# Side-chain swaps in a nanobody against an Acidobacteriaceae PqqD family protein

The target is a PqqD family protein from Acidobacteriaceae.

Target sequence: MLTITPNLRSVVDHDGAVILDIPNNAMTTLNSTGAYVWERLERGMTLTAIVAELASETGTDEAVVAKDVDAFMEELKSKQLLAAF

Starting nanobody, numbered sequentially along the chain: QVQLQESGGGLVQAGGSLKLSCTASGLTFSSYTMGWFRQIARKKREFVASISSSGGSTNYLDSVKGRFIISRDDAKNTLYLQMNSLKPEDTAVYYCAAVRPGFNHNSPSNYDYWGQGTQVTVSS

Modelled complex:
Amino acid sequence: MLTITPNLRSVVDHDGAVILDIPNNAMTTLNSTGAYVWERLERGMTLTAIVAELASETGTDEAVVAKDVDAFMEELKSKQLLAAF
Amino acid sequence: QVQLQESGGGLVQAGGSLKLSCTASGLTFSSYTMGWFRQIARKKREFVASISSSGGSTNYLDSVKGRFIISRDDAKNTLYLQMNSLKPEDTAVYYCAAVRPGFNHNSPSNYDYWGQGTQVTVSS
Repeated sequence: MLTITPNLRSVVDHDGAVILDIPNNAMTTLNSTGAYVWERLERGMTLTAIVAELASETGTDEAVVAKDVDAFMEELKSKQLLAAF
Repeated sequence: QVQLQESGGGLVQAGGSLKLSCTASGLTFSSYTMGWFRQIARKKREFVASISSSGGSTNYLDSVKGRFIISRDDAKNTLYLQMNSLKPEDTAVYYCAAVRPGFNHNSPSNYDYWGQGTQVTVSS
């Protein structure tokens, strides 16, 4: 099961997010959609719930949103922003 | 192996037009936000335009808005940039780049894959 990597610092608002990975001396910037998803991951929401909520709020087909969220999650893993627990 | 390859650059007089292409291989093209960046020697790469994975959202550098049109053809794994009303200030090496959805499209450091670049030169 994947969750947000511990010891990250983030600043999140409705226009985007900045994620600091202090151990790796790295910074990642997210757009408004990425920040939306990231915030809900921090709150412990499931991906299914996040996709449904985002699709509803944007009026976008759930399949399209799910594809984009899956790609986003893959990239978060690649950047070591997600960890297993 | 992921490969992005630009083409369509060249020499054109001010007021002219060029259409750049970028063909992609080794990735699921439809799952990427695609962008165009440009670079003048010894300066940082400058964001020019981006298009979302669905094709429904486009963003442009203010100085190219209304002159440049980004588009994509996912069936051909190809990104385009139609450049109209070209100015000498548009002279640069143009790069295509790919990033997953959800990341800031303006930030070159977020992009995972880059092409080799194609030179565009606009003479007065």

All structures and binding effects here are computed predictions, not measurements.

1. The first step puts asparagine in place of Gly102 in the binder's CDR3, where the glycine shares a backbone hydrogen bond with target Asn31. According to the structural model, the swap greatly decreases binding, so the starting design remains the template, the best design so far. The variant has no reliable pose, perhaps because this close backbone approach leaves no room for a side chain.

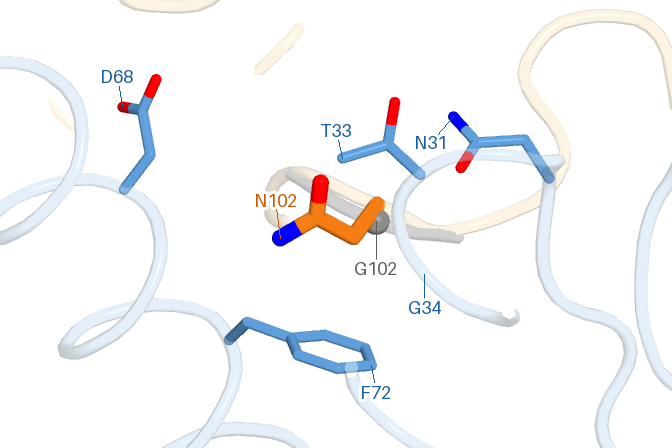
Asparagine in place of Gly102, with the old residue gray, the new one orange, and target Asn31, Asp68 and Phe72 blue. Throughout, dashed lines are the polar contacts of just the one model drawn; the description keeps to bonds found in a majority of the models.

2. Valine goes in place of Pro101, a CDR3 residue resting on Asp68 and Ala71 of a target helix. The predicted complex is likely looser than with the template, and the swap is dropped. No dependable pose emerges. Proline's ring may hold the loop in a shape that valine cannot maintain.

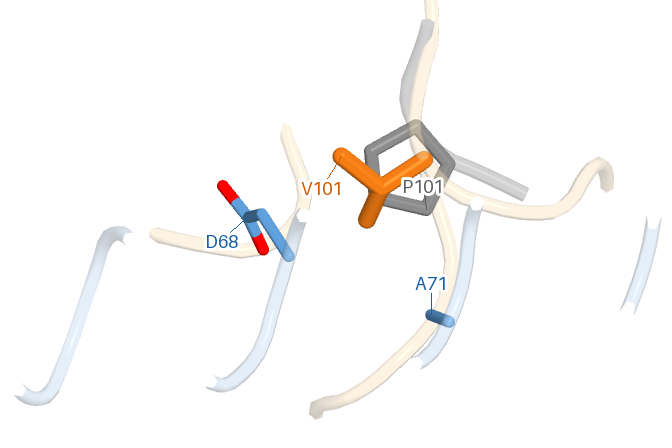
Valine in place of Pro101, overlaid on the template's pose beside target Asp68 and Ala71.

3. This step puts serine in place of Arg100, proline in place of Gly102 and arginine in place of Asn110. Arg100 lies against target Ala71 and Glu75 and forms a salt bridge with Glu74, Gly102 pairs with target Asn31, and Asn110 hydrogen-bonds to target Thr29. Modelled binding shows a large loss relative to the template, which stays. The pose is uncertain and no swap is isolated, though proline notably removes the backbone NH at position 102.

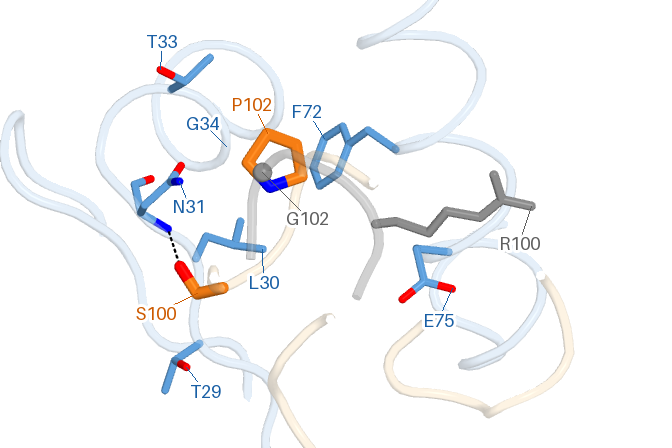
Proline in place of Gly102 and serine in place of Arg100, near target Thr29, Asn31 and Glu75.

4. Serine goes in place of Asn104, which lies against Thr29 on a target strand and pairs with its backbone. The predicted binding call is a gain, and this variant becomes the template. Serine keeps both contacts and adds hydrogen bonds to the target's Thr29 side chain and the backbone of Thr29 and Leu30. Its short reach probably places the hydroxyl better than the longer amide.

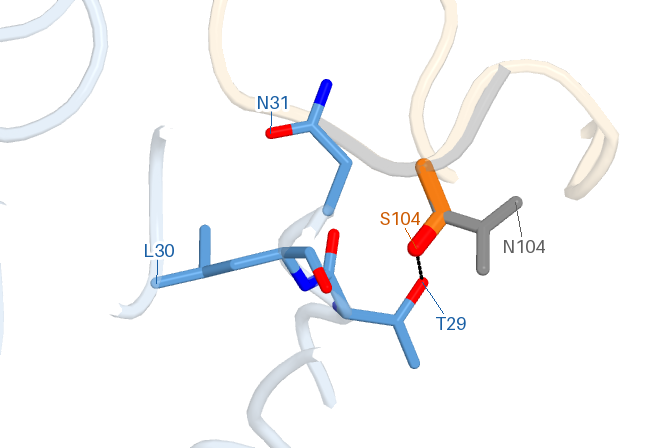
Serine in place of Asn104, beside target Thr29, Leu30 and Asn31.

5. Next come leucine in place of Pro101, asparagine in place of Ser104 and phenylalanine in place of His105. The proline touches target Asp68, the serine bonds to the target strand, and the histidine has no consistent partner. In the structural model, binding is essentially unaffected, and the template stays. The binder sits differently: Leu101 pairs with the backbone of target Thr29 and Asn31 and touches Lys79, Asn104 meets target Thr33, and Phe105 grazes target Asn31. New contacts may offset lost ones.

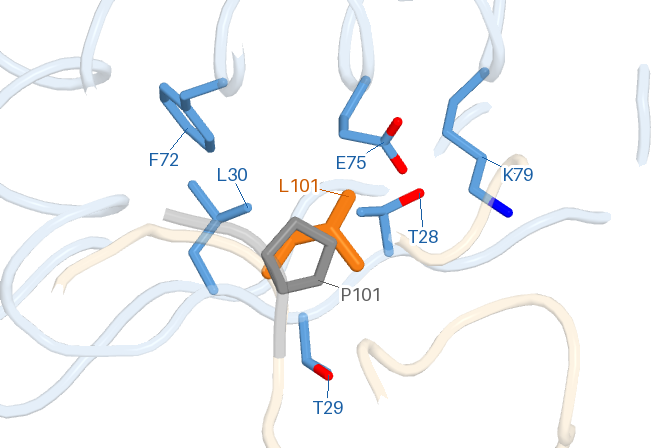
Leucine in place of Pro101, with the template overlaid on the variant's pose near target Thr29, Phe72 and Lys79.

6. This step puts leucine in place of Phe103, serine in place of Asn110 and proline in place of Asp112. Phe103 nestles among target Thr28, Leu30, Phe72, Glu75, Leu76 and Lys79, and Asn110 bonds to target Thr29. Asp112 forms a salt bridge with target Lys79 but lies near the negative Glu75. The modelled complex is likely tighter than with the template, and all three swaps carry forward. Leu103 retains the packing except on Leu76 and Lys79, Ser110 only brushes Thr29, and Pro112 has no lasting contact. The binder's Ser30 backbone gains a bond to target Lys67, while Ser104 loses its side-chain bonds. Relief of charge repulsion or a better leucine fit could explain the gain, but neither is isolated.

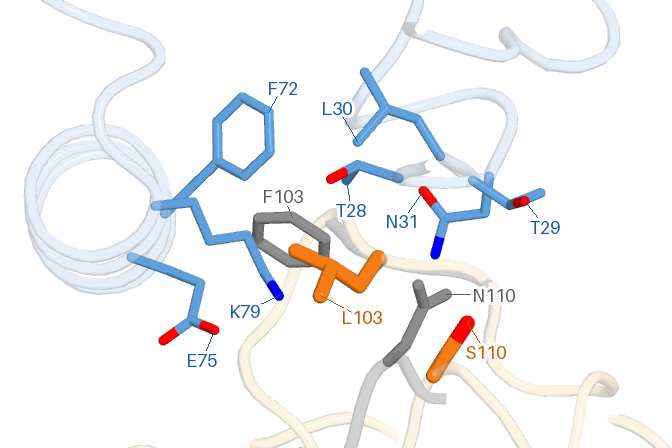
Leucine in place of Phe103 and serine in place of Asn110, near target Thr29, Leu30, Phe72 and Glu75.

7. Lysine goes in place of Ser53 and phenylalanine in place of Ser54, both in CDR2, with tyrosine in place of Arg100. Ser53 hydrogen-bonds to target Asp68, Ser54 skims target Val64, and Arg100 rests on target Glu75. Computed binding shows a large loss, so the template is unchanged. The binder cannot be placed reliably. Crowding by the larger CDR2 residues and removal of the arginine are both plausible causes.

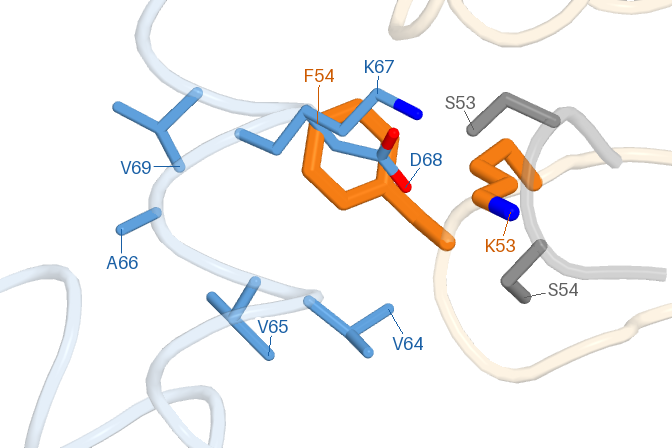
Lysine in place of Ser53 and phenylalanine in place of Ser54, overlaid on the template's pose near target Val64 and Asp68.

8. Tyrosine goes in place of Pro101, which touches target Asp68 and Ala71. The predicted call is a large loss, and proline stays. The binder shifts, setting the tyrosine against target Thr33, Val37, Leu54, Asp68, Val69 and Phe72. Hydrogen bonds form elsewhere to target Asn31 and Asp68, but binder Ser30, Ser53 and Arg100 lose earlier contacts. The large ring apparently finds its packing at the expense of the wider interface.

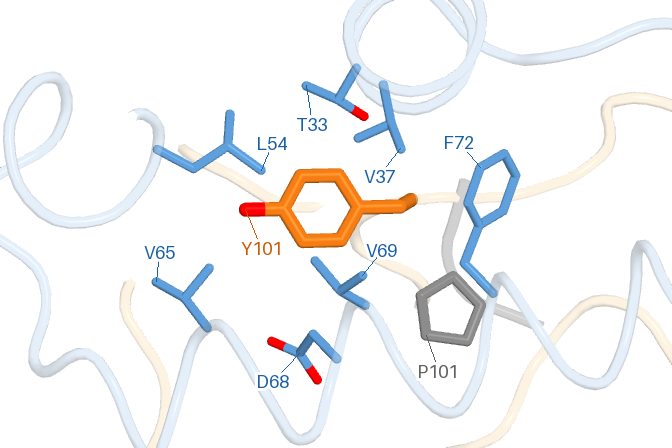
Tyrosine in place of Pro101, among target Thr33, Val37, Leu54, Asp68 and Phe72.

9. Phenylalanine goes in place of Ser110, which lightly touches target Thr29. According to the model, this sharply decreases binding, and the template stands. With no trustworthy pose, contacts offer no explanation, though the ring may be too bulky beside the target strand.

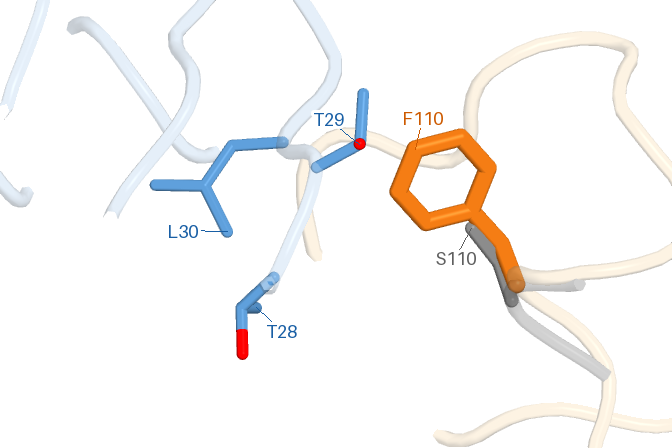
Phenylalanine in place of Ser110, overlaid on the template's pose beside target Thr28, Thr29 and Leu30.

10. Histidine goes in place of Arg100, which lies against target Glu75. The predicted complex is likely far looser than with the template, so arginine stays. The pose is unresolved. Shorter and mostly neutral, histidine probably suits this acidic stretch of helix less well than a long, positive side chain.

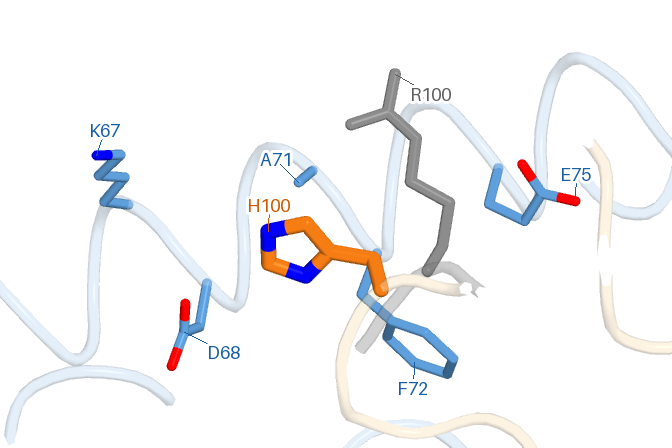
Histidine in place of Arg100, near target Ala71, Phe72 and Glu75.

11. Threonine goes in place of Ser30 in CDR1, which hydrogen-bonds to target Lys67 through both backbone and side chain. Predicted binding is about at parity with the template, which keeps serine. Threonine makes both bonds too, suggesting that its extra methyl neither helps nor hinders.

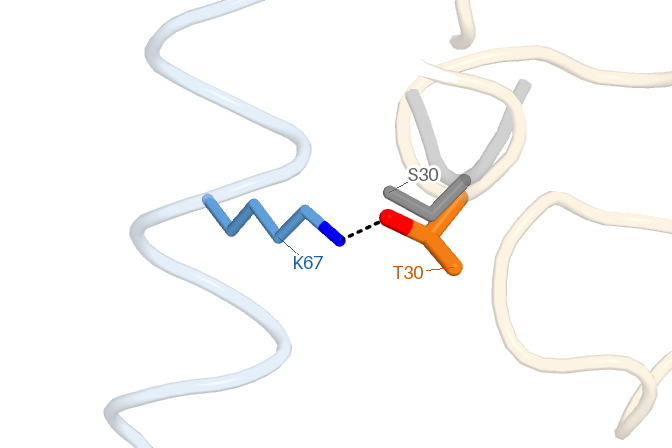
Threonine in place of Ser30, beside target Lys67.

12. Threonine goes in place of Ser53, a hydrogen-bond partner of target Asp68. The computed call is a gain, and the swap joins the template. Threonine keeps the bond and also presses against Asp68, although binder Ser30 loses its backbone bond to target Lys67. The methyl likely adds contact without displacing the hydroxyl.

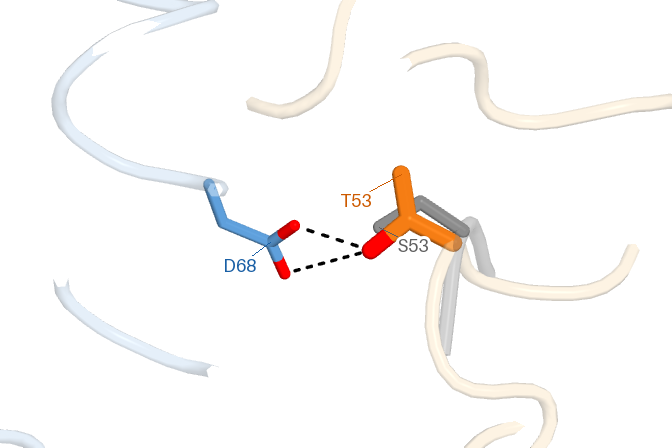
Threonine in place of Ser53, beside target Asp68.

13. Valine in place of Pro101 is tried on the current template, where proline still touches target Asp68 and Ala71. The model shows binding greatly decreased, and proline is retained. In a shifted pose, valine meets target Thr33, Val37, Asp68 and Phe72. Bonds appear to target Asn31 and Thr60, but binder Ser30 and Thr53 let go of the helix. The resemblance to the tyrosine variant suggests that proline helps keep all three loops aligned on the target.

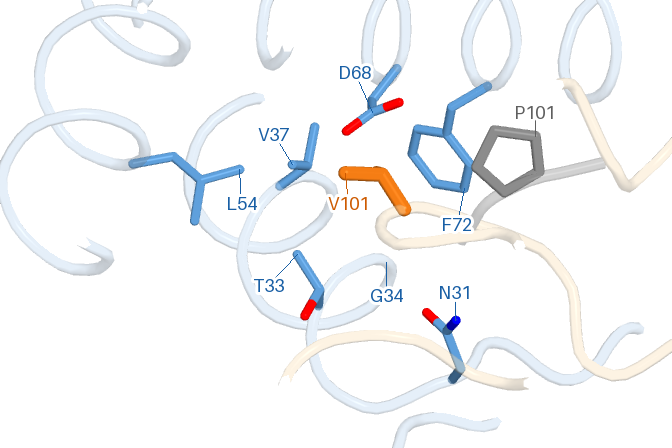
Valine in place of Pro101, among target Thr33, Val37, Asp68 and Phe72.

14. Tyrosine goes in place of Ser31, a CDR1 residue in glancing contact with target Lys67 and Ala71. The modelled complex is likely much looser than with the template, and the swap is dropped. No clear pose results. There may be too little space against the helix for a ring.

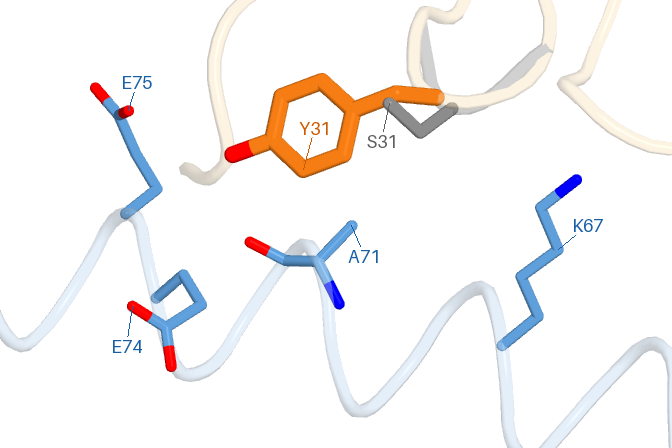
Tyrosine in place of Ser31, overlaid on the template's pose near target Lys67, Ala71 and Glu74.

15. Serine goes in place of Gly102, the backbone partner of target Asn31. The predicted result is a large loss in binding relative to the template, which keeps glycine. Even this small side chain leaves the pose undetermined, pointing to a tight space or to backbone angles that favor glycine.

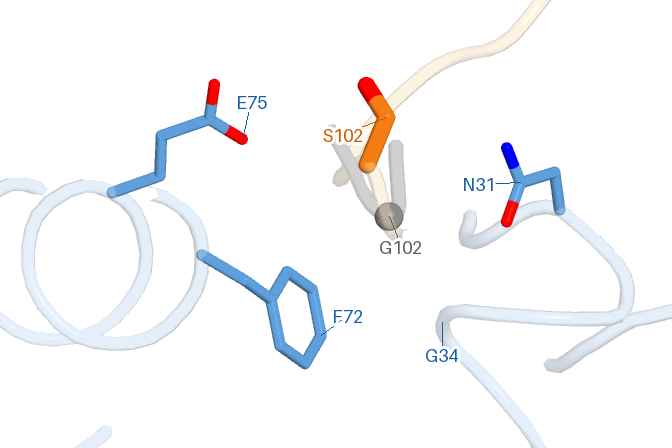
Serine in place of Gly102, near target Asn31, Gly34 and Phe72.

16. This step puts isoleucine in place of Ser31, glutamine in place of Ser104 and arginine in place of Ser110. Ser31 brushes target Lys67 and Ala71, while Ser104 pairs with target Thr29 and Ser110 just reaches it. The predicted call is a large loss, and all three serines stay. No credible pose is found. Every swap adds bulk, so crowding is plausible, but their effects cannot be separated.

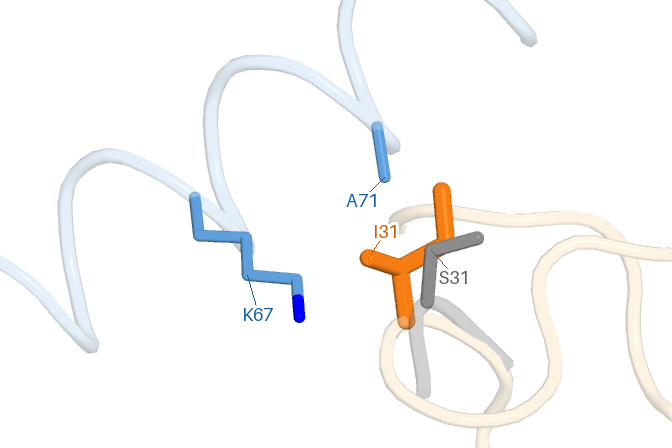
Isoleucine in place of Ser31, overlaid on the template's pose beside target Lys67 and Ala71.

17. Proline goes in place of Leu103, which sits against target Leu30, Phe72 and Glu75 and bonds through its backbone to Asn31. According to the model, binding falls steeply, so leucine stays. The binder adopts another pose, with proline against target Thr33, Val37, Asp68, Val69 and Phe72. Lacking leucine's reach and backbone NH, proline probably cannot sustain the original contacts.

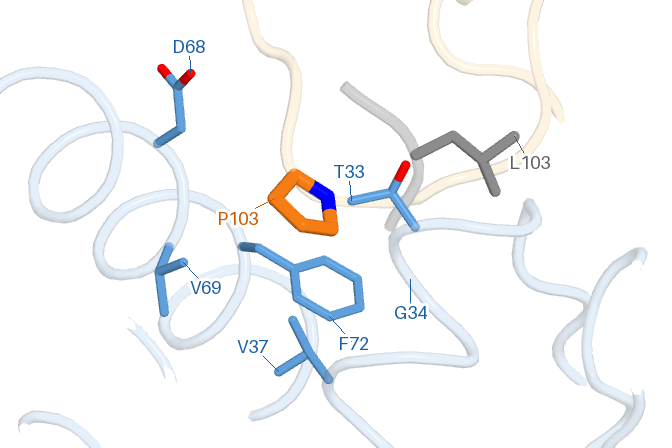
Proline in place of Leu103, with the template overlaid on the variant's pose near target Thr33, Val37 and Phe72.

18. Glycine goes in place of Ser30, glutamine in place of Gly102 and phenylalanine in place of Leu103. Ser30 bonds to target Lys67, Gly102 pairs with target Asn31, and Leu103 covers target Leu30, Phe72 and Glu75. The predicted complex is likely far looser than with the template, which stands. The pose is unreliable. Glutamine is the likeliest cause, since both single swaps at 102 fare badly and earlier templates accommodate Phe103, but this step does not isolate it.

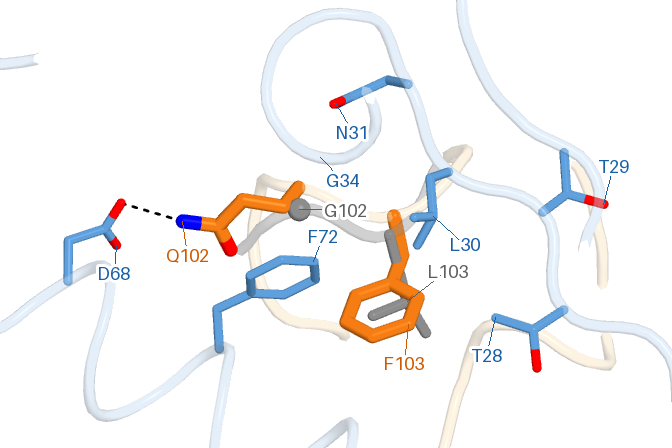
Glutamine in place of Gly102 and phenylalanine in place of Leu103, near target Leu30, Asn31 and Phe72.

The best design overall is the template from step 12, carrying Thr53, Leu103, Ser104, Ser110 and Pro112. It is predicted to bind far better than the starting nanobody, with moderate confidence in the modelled interface.

Final sequence: QVQLQESGGGLVQAGGSLKLSCTASGLTFSSYTMGWFRQIARKKREFVASISTSGGSTNYLDSVKGRFIISRDDAKNTLYLQMNSLKPEDTAVYYCAAVRPGLSHNSPSSYPYWGQGTQVTVSS

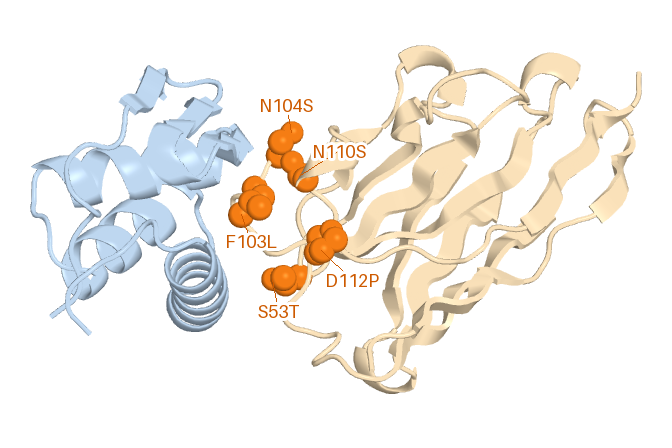
The whole final complex, with the target pale blue, the binder pale orange and the side chains that differ from the start as orange spheres.

The predictions favor a binder whose CDR3 pairs with the target backbone at Thr29 and Asn31 while leaning on the neighboring helix. That means proline at 101, glycine at 102, a hydrophobic residue such as leucine at 103 against target Leu30 and Phe72, and a small serine at 104. Binder Arg100 lies along target Glu75, and His105 adds a hydrogen bond to target Asn31. From the other loops, small hydroxyl side chains suit the helix: threonine at 53 for target Asp68, and serine or threonine at 30 for target Lys67. Leu103, Ser110 and Pro112 are supported as an improvement only as a set.

The predictions argue against adding a side chain at 102, replacing Pro101 or Arg100, and putting proline at 103. They also disfavor bulky residues at 31 and 110, where light contact does not appear to mean spare room.